# A nanobody against the bacterial UPF0102 protein BWY06_02922

Target sequence: MKRGRLGEELAAGHLMRAGWTLCARNWRAGRAGEIDIIAWDGDILVFVEVKTASTTRYGHPVTWVDARKQAQLAKLAELFVAQEDPVFSAMRFDVITIDAEKKPPAITHLVDAFRPDAAGRAG

Starting nanobody, numbered sequentially along the chain: QVQLQESGGGLEQPGGSLRLSCATSGVISSLIQLGWYRQAPGKQRELVATFTEGDKIVYADFVEGRFTISRDNAKNTVYLQMNGLRPEDTAVYYCHAVLDRGYRRPGEHYWGQGTQVTVSS

A model of the two together, with the target as the first chain:
Amino acid sequence: MKRGRLGEELAAGHLMRAGWTLCARNWRAGRAGEIDIIAWDGDILVFVEVKTASTTRYGHPVTWVDARKQAQLAKLAELFVAQEDPVFSAMRFDVITIDAEKKPPAITHLVDAFRPDAAGRAG
Amino acid sequence: QVQLQESGGGLEQPGGSLRLSCATSGVISSLIQLGWYRQAPGKQRELVATFTEGDKIVYADFVEGRFTISRDNAKNTVYLQMNGLRPEDTAVYYCHAVLDRGYRRPGEHYWGQGTQVTVSS
Repeated sequence: MKRGRLGEELAAGHLMRAGWTLCARNWRAGRAGEIDIIAWDGDILVFVEVKTASTTRYGHPVTWVDARKQAQLAKLAELFVAQEDPVFSAMRFDVITIDAEKKPPAITHLVDAFRPDAAGRAG
Repeated sequence: QVQLQESGGGLEQPGGSLRLSCATSGVISSLIQLGWYRQAPGKQRELVATFTEGDKIVYADFVEGRFTISRDNAKNTVYLQMNGLRPEDTAVYYCHAVLDRGYRRPGEHYWGQGTQVTVSS
């Protein structure tokens, strides 16, 4: 059973409580994949990966995004910018992990979780 | 332009109730948030409750079931029913809206002038 929709709803609520405005959810670029949440932190355009923890782990939700996923998200962000032509001051990639088995669900928000441009992307 | 006007604030005792109203007008067909923030002296403005896309509702954790947001679309009015008031609820309460500007720009925030809620200690 897929839990991604509930986790994304919880993540969206978390972002709105922080004063962010949502831009898009489950934005898809054909076979390249999809971005779970695109949102505005002020003028910063933020691409958010939402992970639902299948957890029996205490205190340490997994916020890691492997290098292949990082590259995929970076490509999707480039496609979003090319397609939708947003006006932003900066771009950022965040990860939100939801432990839905806790009551209330535990939300961990890792701001600026990775920089896919360590290999020299300008921008 | 979106215009927001709050009313219904006042002085209450702990455990008391107040109902806030916010009349909305202007370009309101494209709002993606409509609800309430508050600001206590010396603190930053914080979300209380808001309608979001699809008539979903988000409450701040501190509400703890004491407040209920509702709306009357025929009157373009959003309400905050506040029950079980506590001294820490003392703040200026602001009606707040976000106008959708598509993918190109952040949603645009609009604020009312605020209505004072005071809960005696």

All structures and effects of sequence changes described here come from computer predictions, not measurements.

## The CDR3 loop and its CDR2 neighbor

The predicted binding outlook for Y103R+P106F is strongly negative. In the starting binder's CDR3 loop, Y103 rests against target residues C23, A24, F80 and E84, while P106 lies on the target's W40. The new design has no reliable placement on the target. Trading a compact, rigid proline for phenylalanine may disturb the loop, but this pair cannot tell us which change is responsible.

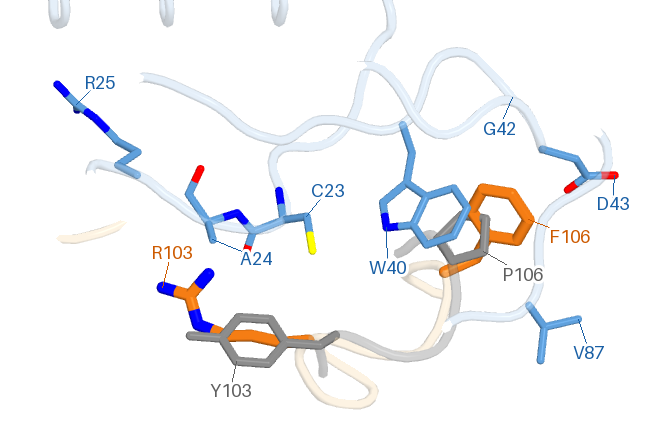
Y103R+P106F overlaid on the earlier pose, with old side chains gray, new ones orange, and target residues including C23 and W40 blue. Each close-up shows one of several predicted models, with close polar atoms joined by dashes; only those that persist from model to model count as bonds in the text.

The V98H+P106D variant's modelled grip is far looser than the starting design's. Binder V98 normally touches target T21, and both it and P106 offer small, nonpolar surfaces. With polar side chains in their place, no convincing complex forms. Aspartate is plausibly a poor partner for the target's W40 ring, especially with the target's acidic D43 nearby.

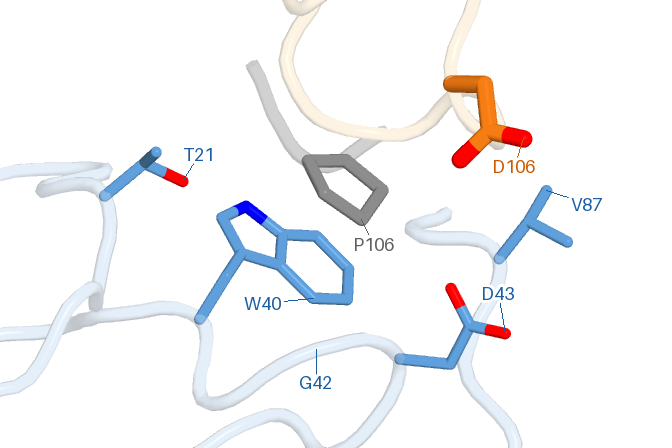
P106D overlaid on the earlier pose, near target T21, W40 and D43.

T52I+R104S in the binder is expected to lower affinity sharply. T52, in CDR2, sits against target M16. Binder R104 forms a salt bridge with target D85 and a hydrogen bond to its backbone, and also pairs backbone to backbone with target V87. Serine has neither arginine's reach nor its charge, which may be why this design finds no dependable binding position, though T52I could contribute.

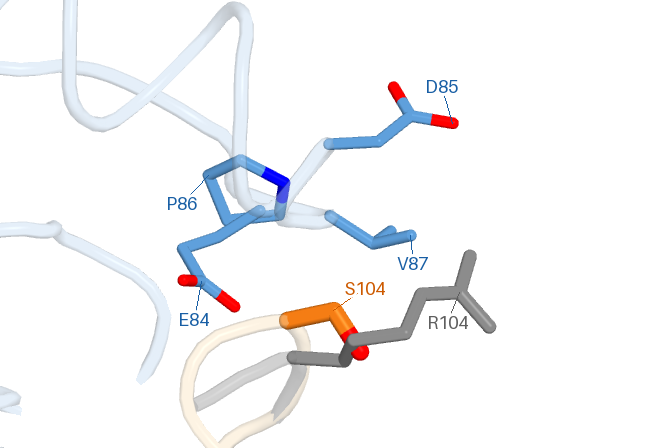
R104S beside target E84, D85, P86 and V87.

With K56R+Y103R applied, predicted binding is enhanced, and this design becomes the running best. R103 gives up tyrosine's contact with target A24 but still lies against C23, F80 and E84, adding a salt bridge to E84. Arginine seems suited to this spot, with a long stem for packing and a positive tip for the acid.

In CDR2, R56 keeps the salt bridge to target E9 and now leans on target R25 despite their like charges, while binder E53 gains a salt bridge to R25. Either change could supply the benefit. Since R103 is accommodated here, P106F becomes the likelier culprit in the first design.

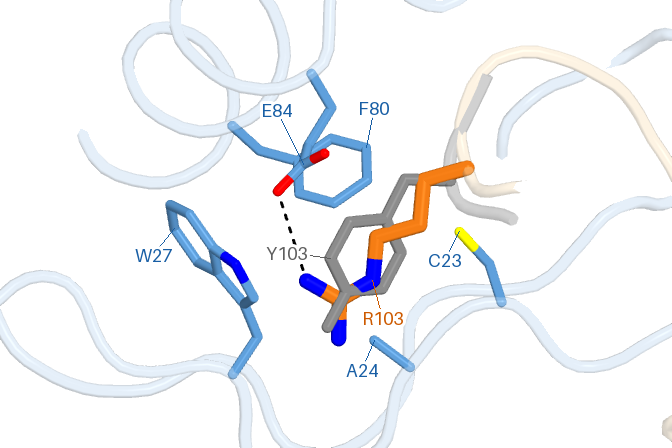
Y103R among target C23, A24, W27, F80 and E84.

## Around target M16 and L22

For I32W+T52P, the computed outlook is negative relative to the running best. I32, in CDR1, only grazes target T21 and L22, and the larger tryptophan finds no lasting contact. P52 still meets target M16.

Elsewhere the interface shifts. Binder Q33, T50 and G102 gain contacts with target L22, M16 and W40, respectively. Meanwhile, binder E53 loses target R25, R103 loses target C23, and R105 loses its backbone hydrogen bond to target W40. The changes may reshape the loops at a net cost.

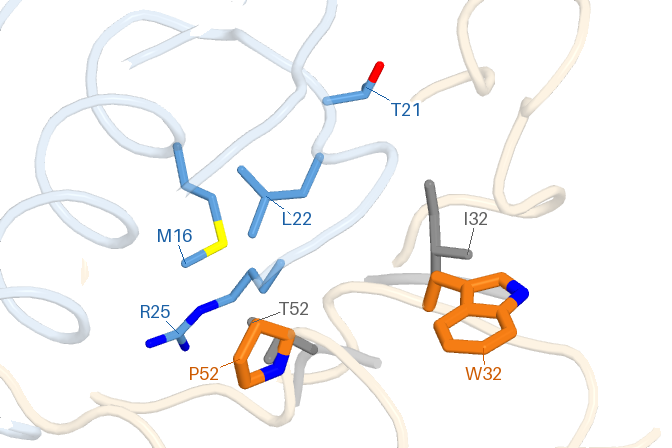
I32W+T52P with target M16, T21, L22 and R25.

## Between target W40 and the E84–V87 stretch

The I32L+R105Y variant's predicted grip is tighter, and both changes join the running best. L32 only brushes target L22. Y105 preserves the backbone hydrogen bond to target W40 and adds packing against target V87. An aromatic ring on a nonpolar valine is the more visible explanation for the gain, although its effect is not separated from that of I32L.

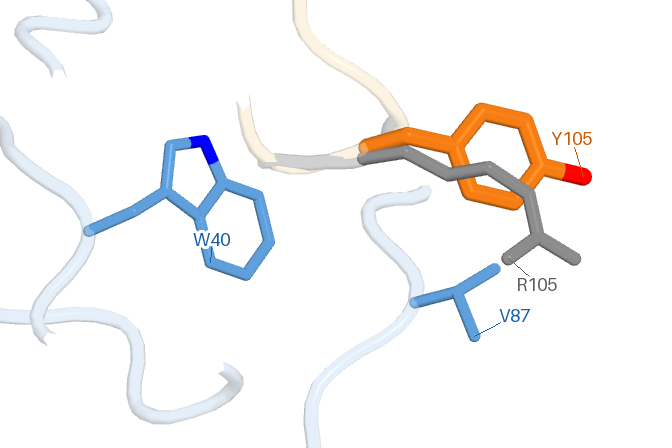
R105Y beside target W40 and V87.

V58A+Y105D is expected to reduce affinity greatly. Binder V58 covers G13 in a target helix, where the absence of a side chain lets a partner come close. Alanine offers less surface to fill that space, while aspartate replaces the ring on target V87 with a small charged group. The design has no reliable bound arrangement, plausibly because it weakens nonpolar packing at both sites.

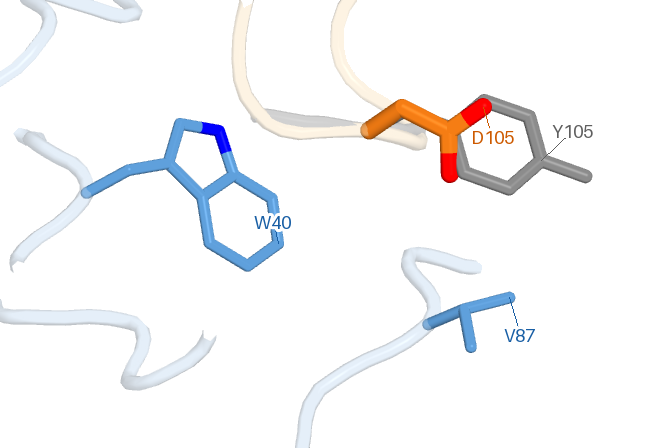
Y105D beside target W40 and V87.

With R103S+Y105K applied, modelled binding is much reduced. S103 still touches target E84 and hydrogen bonds to it, but arginine's salt bridge and its packing on target C23 and F80 are gone. K105 merely skims target W40, without the backbone hydrogen bond or the V87 contact. Binder R104 picks up target P86, apparently too little to compensate.

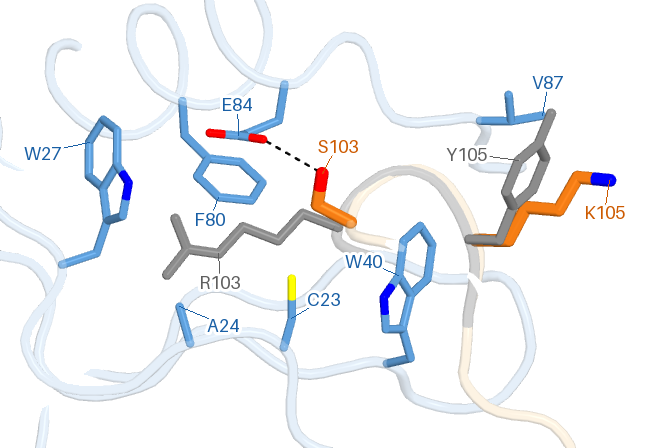
R103S+Y105K with target C23, W40, F80, E84 and V87.

The predicted outlook for E53S+R104K is negative. Serine at binder position 53 drops the salt bridge to target R25. K104 retains the salt bridge to target D85 and the backbone pairing with target V87, and even packs against that valine, but it loses the hydrogen bond to D85's backbone. Positive charge alone may not replace arginine's broad, hydrogen-bonding tip, though E53S could share the cost.

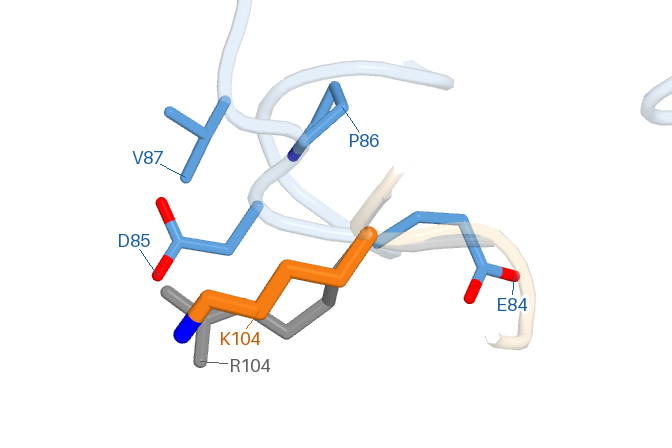
R104K beside target E84, D85, P86 and V87.

## CDR3 along the target's strands

The R103P+P106D variant's computed hold on the target is far looser, with no trustworthy placement. Proline cannot reproduce R103's reach across target C23, F80 and E84, and aspartate again puts a charge where P106 meets target W40. Moving a proline within the loop also changes where the backbone is constrained, so loop shape may suffer along with the contacts.

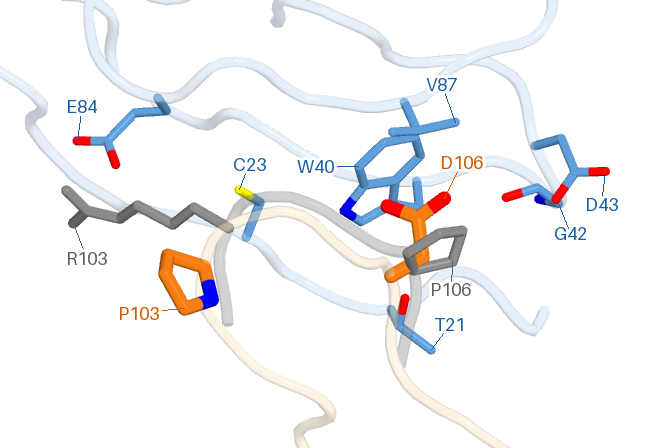
R103P+P106D overlaid on the earlier pose, near target C23, W40, D43 and E84.

P106M+G107S in the binder is expected to weaken affinity severely. In the running best, G107 makes a backbone hydrogen bond to target T21, right beside P106's contact with target W40. The variant does not settle into a clear complex even though methionine is nonpolar. Proline and glycine have unusual backbone preferences, and together they may create a bend that presents both contacts.

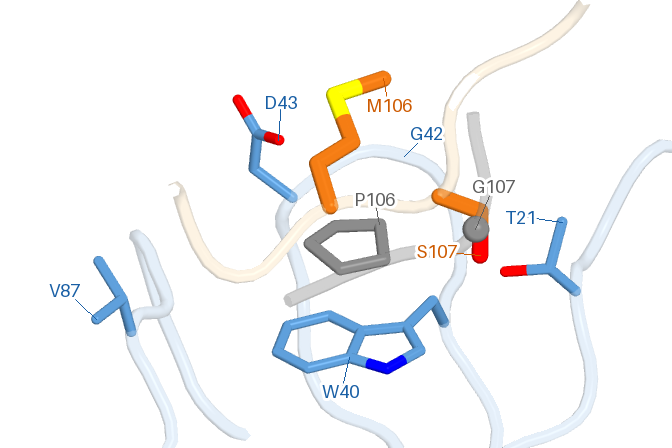
P106M+G107S overlaid on the earlier pose, near target T21 and W40.

With R103M+G107Y applied, binding is predicted to fall steeply. Methionine resembles arginine's stem but cannot form the salt bridge to target E84. Tyrosine adds a large ring where the binder's backbone approaches target T21. Lost charge and crowding are both reasonable guesses, but there is no dependable bound structure to check them against.

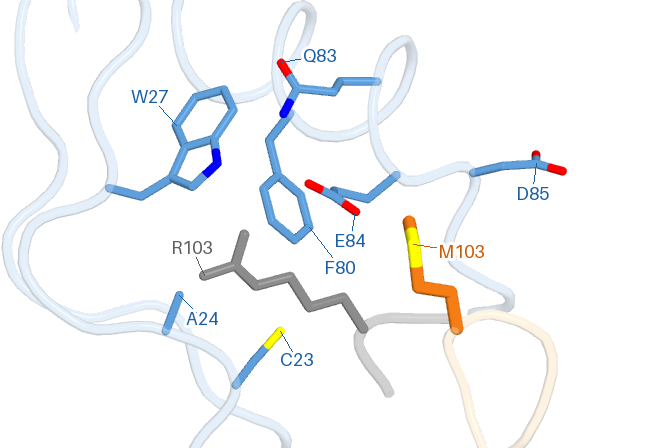
R103M overlaid on the earlier pose, near target C23, F80 and E84.

For V98N+P106I, the modelled outlook is strongly negative. Asparagine puts a polar amide where valine rests on target T21, and isoleucine replaces the proline on target W40. The binder's position becomes uncertain. As with methionine and phenylalanine, a greasy side chain at 106 may be no substitute for proline's ring, though V98N clouds that reading.

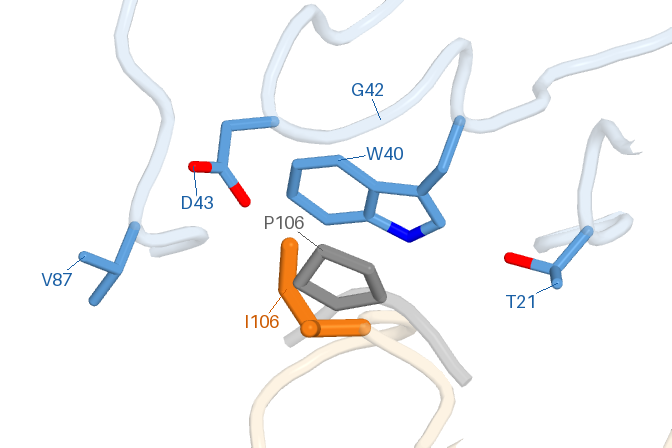
P106I overlaid on the earlier pose, near target T21, W40 and V87.

## The target's acidic residues

The R56K+R103Y variant's predicted grip is far looser than that of the running best. These changes restore the starting residues, removing the arginines that pair with target E9 and E84, and no convincing complex remains. That supports the earlier gain from the pair. Yet K56 and Y103 both engage the target in the starting design, so the contacts do not fully explain a drop this large.

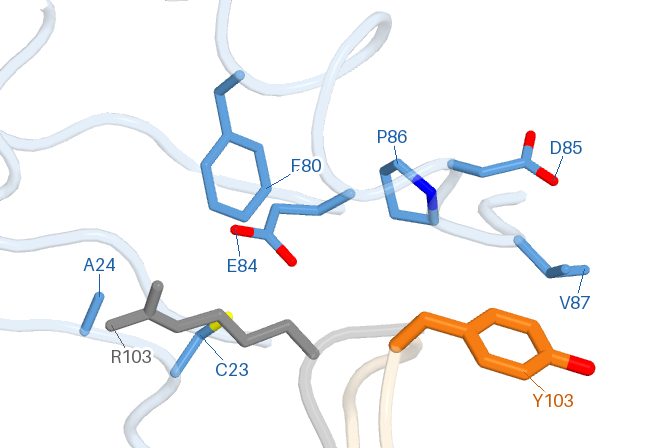
R103Y overlaid on the earlier pose, near target C23, A24, F80 and E84.

R104H+Y105F is expected to lower affinity substantially. H104 keeps the hydrogen bonds to the backbones of target D85 and V87 and packs against both residues, but the salt bridge disappears, as expected for a mostly neutral histidine. F105 still lies on target V87 but loses the backbone hydrogen bond to target W40. Binder H109 also loses its hydrogen bond to the backbone of target G19. Neither of those bonds uses tyrosine's hydroxyl, which suggests that the loop has shifted.

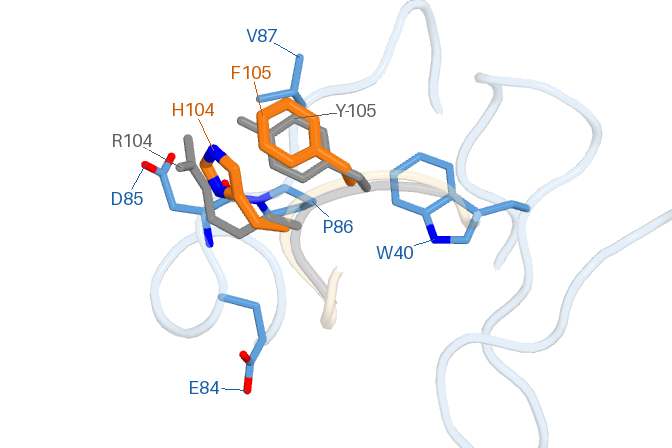
R104H+Y105F with target W40, D85 and V87.

## The helix at target G13 and the W40 patch

With S30R+V58M applied, computed binding is enhanced, and this design becomes the running best. Binder position 30 makes no persistent target contact as either serine or arginine. M58 keeps the contact with target G13 and extends to target M16, so a longer, flexible nonpolar side chain seems to cover this helix better. An indirect contribution from R30 remains possible. The salt bridge between binder E53 and target R25 disappears, suggesting that it is dispensable here.

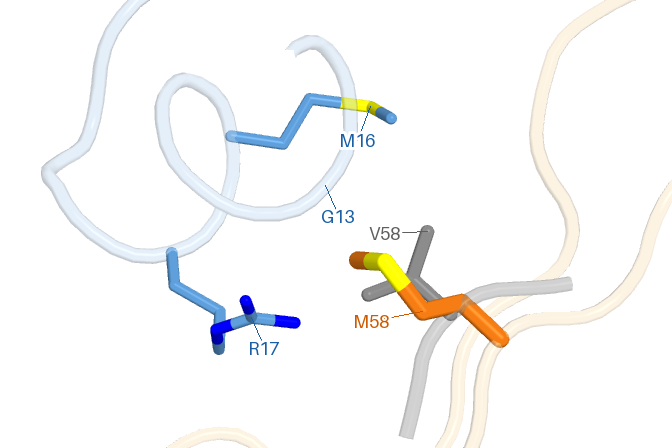
V58M beside target G13, M16 and R17.

The predicted outlook for V98F+P106D is strongly negative. Phenylalanine is much bulkier than the valine that meets target T21, and aspartate once more removes the proline from target W40. The design has no reliable placement. P106D gives this result with each of its partner changes, making it the common suspect, although it is never tested alone.

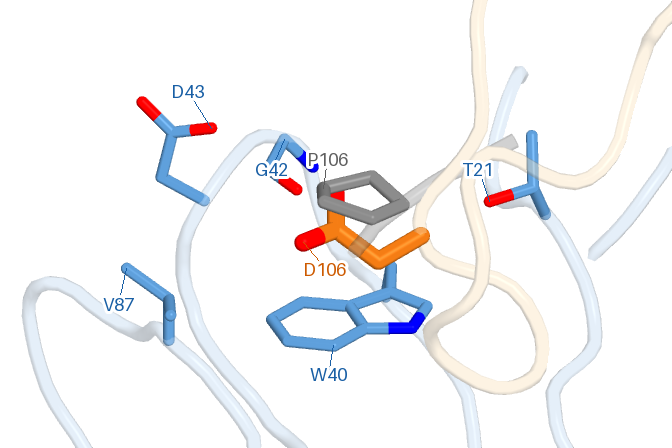
P106D overlaid on the earlier pose, near target T21, W40 and D43.

## What this target wants from a binder

The best design overall carries S30R+I32L+K56R+V58M+Y103R+R105Y. It has a confidently modelled interface and is predicted to bind far better than the starting nanobody.

Its sequence: QVQLQESGGGLEQPGGSLRLSCATSGVISRLLQLGWYRQAPGKQRELVATFTEGDRIMYADFVEGRFTISRDNAKNTVYLQMNGLRPEDTAVYYCHAVLDRGRRYPGEHYWGQGTQVTVSS

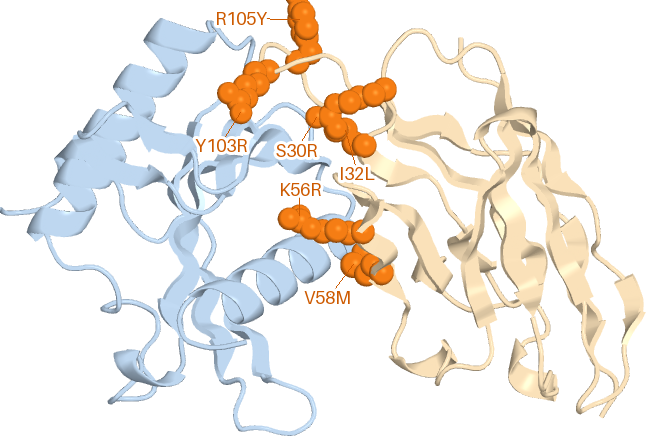
The whole final complex, with the target pale blue, the binder pale orange, and side chains that differ from the start as orange spheres.

The predictions favor a CDR3 that combines positive charge, packing and backbone hydrogen bonds. Arginine at 103 lies across target C23 and F80 and pairs with E84. Arginine at 104 engages both the side chain and backbone of target D85, and tyrosine at 105 covers target V87. Proline at 106 sits on target W40, while the binder's compact V98, G107 and H109 gather around target T21, with H109 also bonding to the backbone of target G19.

Along the target helix, they favor arginine at binder position 56 opposite E9, and methionine at 58 over G13 and M16. Binder Q33 and T52 add packing on target M16, and framework L47 meets target R17. Binder positions 30 and 32 show little direct role.

Because the changes all come in pairs, preferences for single residues remain inferences. The most consistent warning from the predictions is against replacing P106. They also disfavor adding a side chain at 107, putting polar or bulky residues at 98, shortening or neutralizing the arginines at 103 and 104, and exchanging Y105 for a charged residue.